# Substitutions in a minibinder against NadR

The target is the transcription repressor NadR from *Dialister*.

Target sequence: MDNTRRRAYIKEKLQQADHRLRGMDLAKECGVSRQVIVGDMALLRAEGMDIISTPRGYYLKKEKKACLRILVCRHDREATGKELTAIVRAGGIIHDVRVEHEIYGELHGQLEIKSEEDAVSFVRAMQDRGSPLLSDISGGIHTHLVETKTEEEMAQVIHALREIGVLYE

Starting binder: SKKEELLREIKELIREIQEKIKDPNDPDYMVVVYIGLAAFAGGASEEELKWGIKELKEILEKVNNQ

All structures and binding effects described here are model predictions, not laboratory measurements.

## Step 1: R8E and Y34F

In the starting binder, Arg8 on helix 1 rests against target Tyr104, and Tyr34 on helix 2 meets target Phe122, Met126 and Leu134. With R8E and Y34F, the design ranks far worse. The model cannot place it reliably, so no contacts show which substitution is responsible. The starting binder remains the current lead.

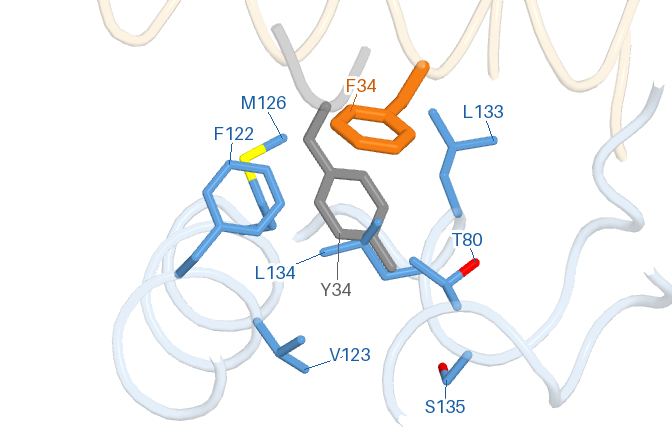
Y34F near target Phe122, Met126 and Leu134, with the old side chain gray, the new one orange and target residues blue. Here and below, any dashes link polar atoms that lie close in one sampled model; the text goes by what most predictions agree on, which may be fewer bonds.

## Step 2: N25H and Y34F

Y34F now comes with N25H, at a loop asparagine lacking any consistent target contact. This pair is computed to be highly favorable and becomes the current lead.

His25 hydrogen-bonds to the backbone of target Glu112 and lies against target Asp118. Phe34, without tyrosine's hydroxyl, still meets target Phe122 and Met126. A new loop anchor and a less polar ring in a hydrophobic patch could both help. The result also suggests that step 1 suffered from R8E, alone or in combination.

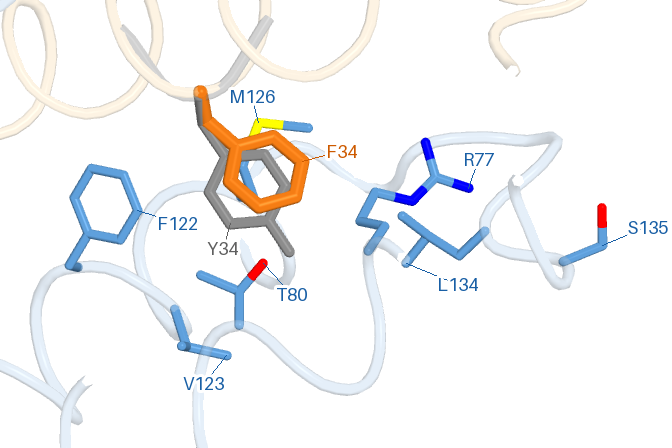
Y34F among target Phe122, Val123, Met126 and Leu134.

## Step 3: S45T and E48D

Loop residue Ser45 has no regular target partner, while Glu48 on helix 3 touches target Leu133. By the model, S45T with E48D is much less likely to bind than the current lead. Thr45 stays unengaged and Asp48 still reaches that leucine. Binder Ala41 loses target Val99, but the contacts do not readily explain so large a drop.

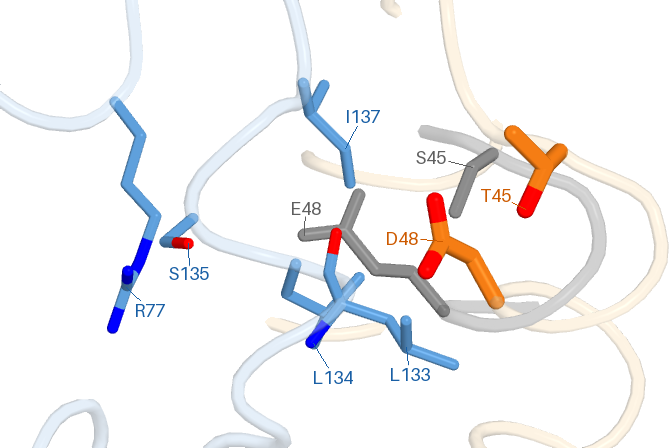
E48D and S45T, shown with target Leu133, Leu134 and Ile137.

## Step 4: F40W and I59E

F40W enlarges a helix 2 ring that contacts target Val99, His101 and Tyr104. I59E puts a charge on helix 3, where Ile59 leans on target Arg129. The combination is computed to be strongly unfavorable.

Trp40 adds target Leu107 and a hydrogen bond to the target's Gly105 backbone, and Glu59 forms a salt bridge with the arginine. However, binder Lys11 and Phe34 lose packing against target Tyr104 and Phe122, respectively. The new interactions may come at the expense of the overall fit.

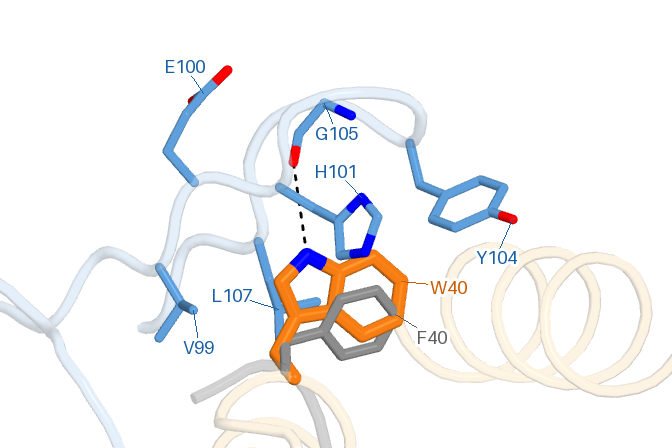
F40W beside target Val99, His101, Tyr104, Gly105 and Leu107.

## Step 5: H25N and I59W

H25N removes the histidine touching target Glu112 and Asp118, and I59W replaces the isoleucine beside target Arg129. The design ranks far below the current lead, with no dependable binding arrangement. Losing the loop anchor would fit step 2, though the bulky tryptophan could also be responsible.

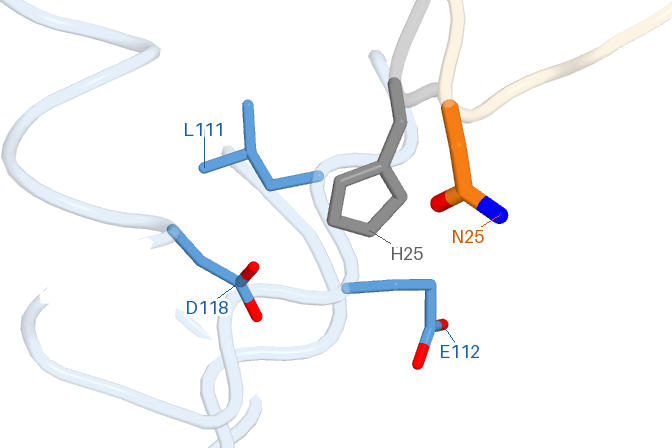
H25N near target Leu111, Glu112 and Asp118.

## Step 6: Q18E and L37M

Gln18 on helix 1 hydrogen-bonds to the backbone of target His108, and Leu37 on helix 2 contacts target His142. Together, Q18E and L37M make binding much less likely in the model. Glu18 only grazes the target, and Met37 shifts to target Val97. Unlike glutamine, a charged glutamate side chain cannot donate a hydrogen bond, which may account for part of the loss.

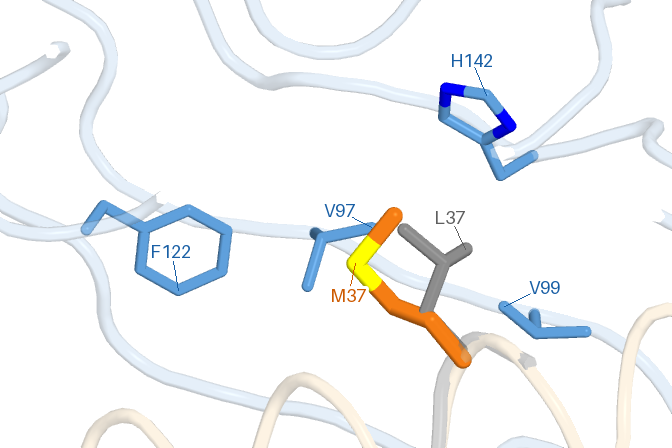
L37M with target Val97, Val99, Phe122 and His142.

## Step 7: L7A and F40R

Leu7 on helix 1 and Phe40 both lie against target Tyr104. Substituting them with L7A and F40R is computed to be very unfavorable. Both new residues still touch the tyrosine, and Arg40 hydrogen-bonds to the backbone of target Gly105, but it misses target His101. Binder Ala41 also loses its packing against target Val99 and Gly140. As step 4 also suggests, this site may prefer phenylalanine's shape to an extra hydrogen bond.

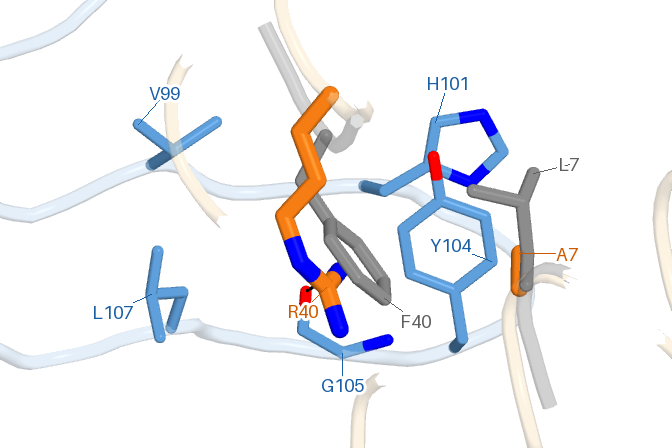
F40R and L7A around target Val99, His101 and Tyr104.

## Step 8: I14V and A38E

I14V trims a helix 1 residue touching target Leu107, while A38E alters a helix 2 position without a consistent partner. The design ranks about the same, and the current lead is kept. Val14 preserves the leucine contact, and Glu38 reaches target Ile137 and forms a salt bridge with target Arg77. The cost of stripping water from those charges, or the smaller valine, may cancel any gain.

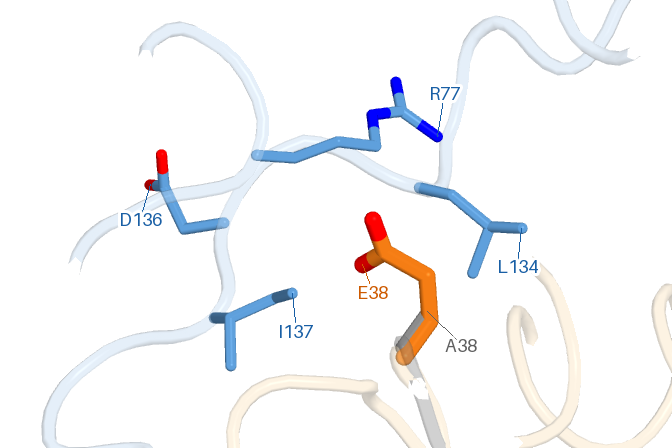
A38E near target Arg77, Leu134 and Ile137.

## Step 9: V31D and G42V

Val31 on helix 2 nestles against target Ala125, Met126 and Arg129, and loop residue Gly42 skims the target's Ile137–Gly140 loop. V31D with G42V ranks far worse.

Asp31 keeps only the arginine, forming a salt bridge while binder Asp28 loses its own. Val42 makes no lasting contact. A charge probably suits the partly hydrophobic site at position 31 poorly, and valine may strain a turn that glycine allows.

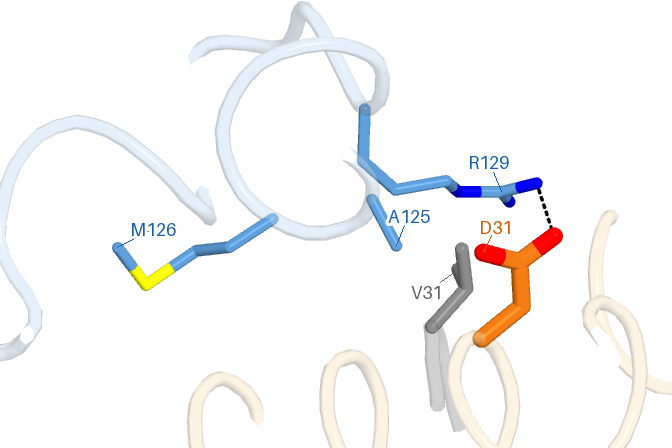
V31D facing target Ala125, Met126 and Arg129.

## Step 10: K11Y and M30Y

Lys11 on helix 1 hydrogen-bonds to the backbone of target Tyr104, while Met30 on helix 2 covers target Ser121, Phe122 and Ala125. The model makes binding far less likely after K11Y and M30Y. Tyr30 adds target Leu111. Tyr11 touches target Tyr104 without the hydrogen bond, and binder Leu7 loses that tyrosine, so a disturbed helix 1 is a plausible cause.

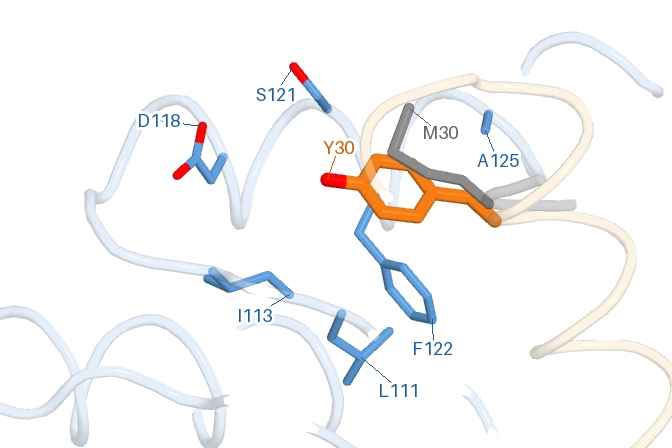
M30Y beside target Leu111, Ser121, Phe122 and Ala125.

## Step 11: V33L and E55D

Val33 on helix 2 sits against target Gly109 and Phe122, and Glu55 on helix 3 forms a salt bridge with target Arg129. V33L plus E55D is computed to be strongly unfavorable. Leu33 trades the phenylalanine for target Val97 and Leu111, while Asp55 gives up the salt bridge for a hydrogen bond to target Ser131. Both substitutions preserve chemical character, so side-chain length and shape probably matter.

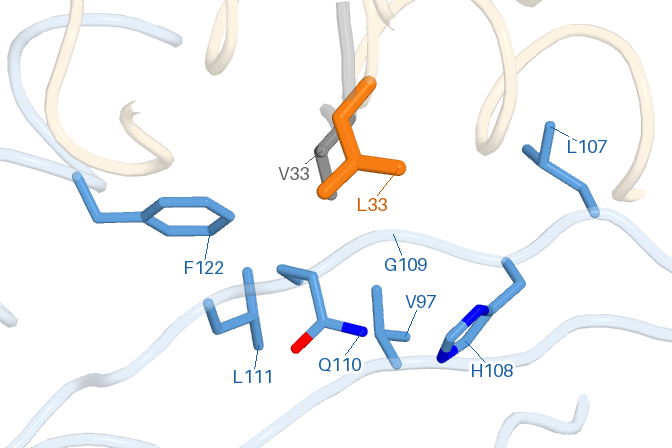
V33L among target Val97, Gly109, Leu111 and Phe122.

## Step 12: V33I and E48D

V33I adds a carbon to the valine between target Gly109 and Phe122, and E48D again shortens the glutamate beside target Leu133. The result ranks far worse. Ile33 loses the glycine contact, while Asp48 touches target Leu133 and Leu134. Position 33 may have little spare room, but E48D also featured in step 3, and neither is tested alone.

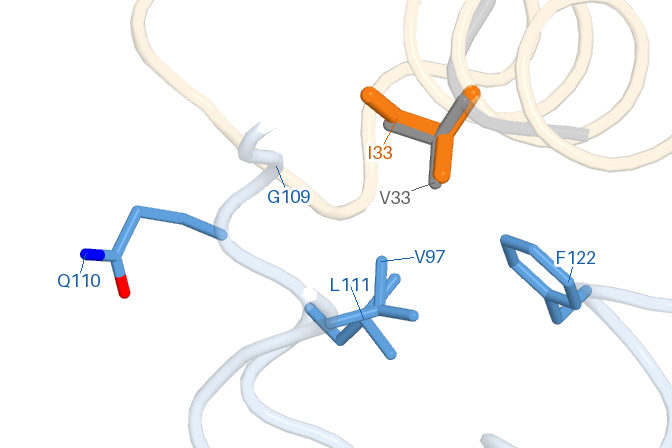
V33I with target Gly109, Leu111 and Phe122.

## Step 13: P27I and A44L

Pro27, early in helix 2, brushes target Ala125, and loop residue Ala44 has no stable partner. P27I with A44L is computed to be unfavorable, though less severely than the preceding pair. Ile27 remains peripheral, Leu44 reaches target Leu134, and binder Ile59 loses target Arg129. Proline often suits the start of a helix, so its removal may cost more than the added contact returns.

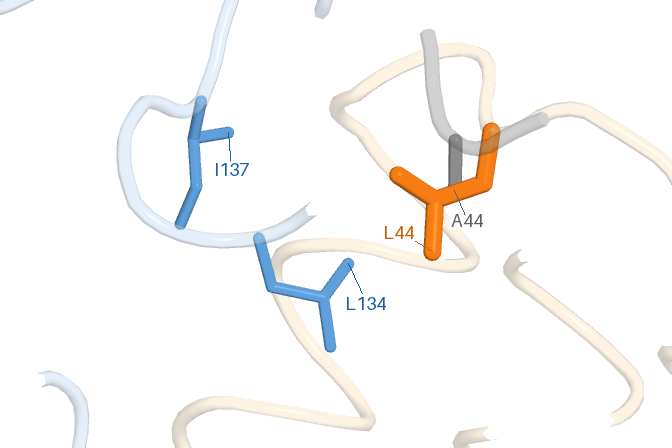
A44L next to target Leu134 and Ile137.

## Step 14: Y29L and E47L

Tyr29 on helix 2 lies along target Gln110 and hydrogen-bonds to its backbone, whereas Glu47 on helix 3 has no persistent target contact. With Y29L and E47L, binding is much less likely by the model, which finds no trustworthy placement. Leucine lacks tyrosine's ring and hydroxyl, making Y29L the likelier cause, although this is not isolated.

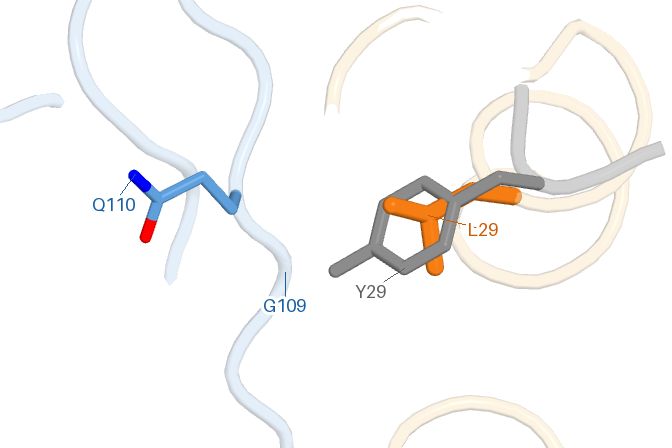
Y29L alongside target Gly109 and Gln110.

## Step 15: R8A and P24E

In the current lead, Arg8 only grazes target Tyr104, while loop residue Pro24 rests on target Gln110, Leu111 and Glu112. R8A with P24E ranks far worse. Ala8 contacts the tyrosine, and Glu24 keeps proline's partners but brings negative charge close to target Glu112. Repulsion and a looser loop could both contribute.

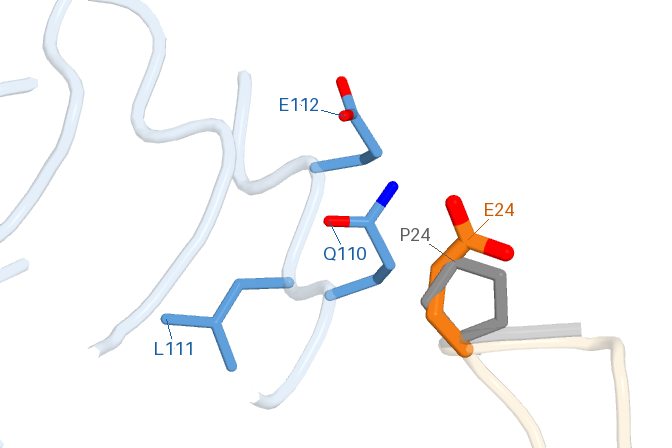
P24E against target Gln110, Leu111 and Glu112.

## Step 16: M30Q and E58R

M30Q puts a polar amide where methionine touches target Ser121, Phe122 and Ala125. E58R reverses a helix 3 charge that has no regular target partner. The pair is computed to be favorable and is carried forward as the current lead.

Gln30 retains only the phenylalanine contact, Arg58 sits near the like-charged target Arg129, and binder Ile59 loses that arginine. These contacts do not explain the improvement.

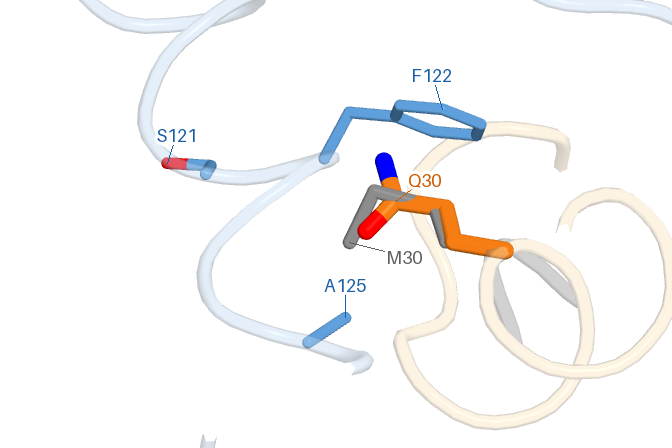
M30Q near target Ser121, Phe122 and Ala125.

## Step 17: Q18H and G36M

Q18H replaces the glutamine bonded to the backbone of target His108, and G36M adds a side chain where helix 2 just brushes target Leu107. By the model, this design is about as likely to bind as the current lead, and it is not adopted. His18 loses the hydrogen bond, while Met36 settles against both target residues and binder Ile14 loses the leucine. The gains and losses may roughly balance.

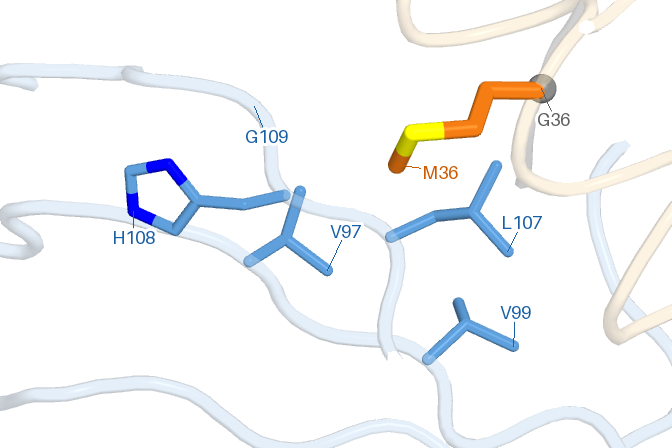
G36M with target Val99, Leu107 and His108.

## The resulting design

The best design overall comes from step 16. It carries N25H, M30Q, Y34F and E58R, ranks far better than the starting binder, and has a confidently predicted interface.

Final binder: SKKEELLREIKELIREIQEKIKDPHDPDYQVVVFIGLAAFAGGASEEELKWGIKELKRILEKVNNQ

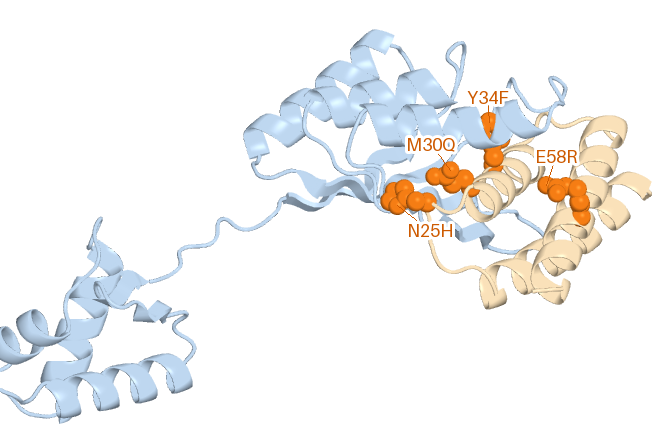
The final complex, with the target pale blue, the binder pale orange and side chains that differ from the start as orange spheres.

## What NadR wants from a binder

The predictions favor a closely fitted hydrophobic face on helix 2. Binder Val31, Val33 and Phe34 cover the target helix bearing Phe122 and Met126, with support from Trp51 on helix 3. Leu37 meets target His142, Phe40 lies among target Val99, His101 and Tyr104, and Ala41 bonds backbone to backbone with target Gly140. Binder position 30 accepts a polar glutamine.

Around this face, the model favors hydrogen bonds to the target backbone, from binder Lys11, Gln18, His25 and Tyr29 to target Tyr104, His108, Glu112 and Gln110, respectively. It also favors acids able to reach target Arg129, as binder Asp28 and Glu55 do.

Because substitutions came in pairs, single-position cautions are inferences. The predictions argue against acids at binder positions 8, 18, 24 and 31, larger residues at 33, tryptophan or arginine at 40, leucine at 29, and shortened glutamates at 48 and 55. An added contact often fails to improve predicted binding when established ones are lost.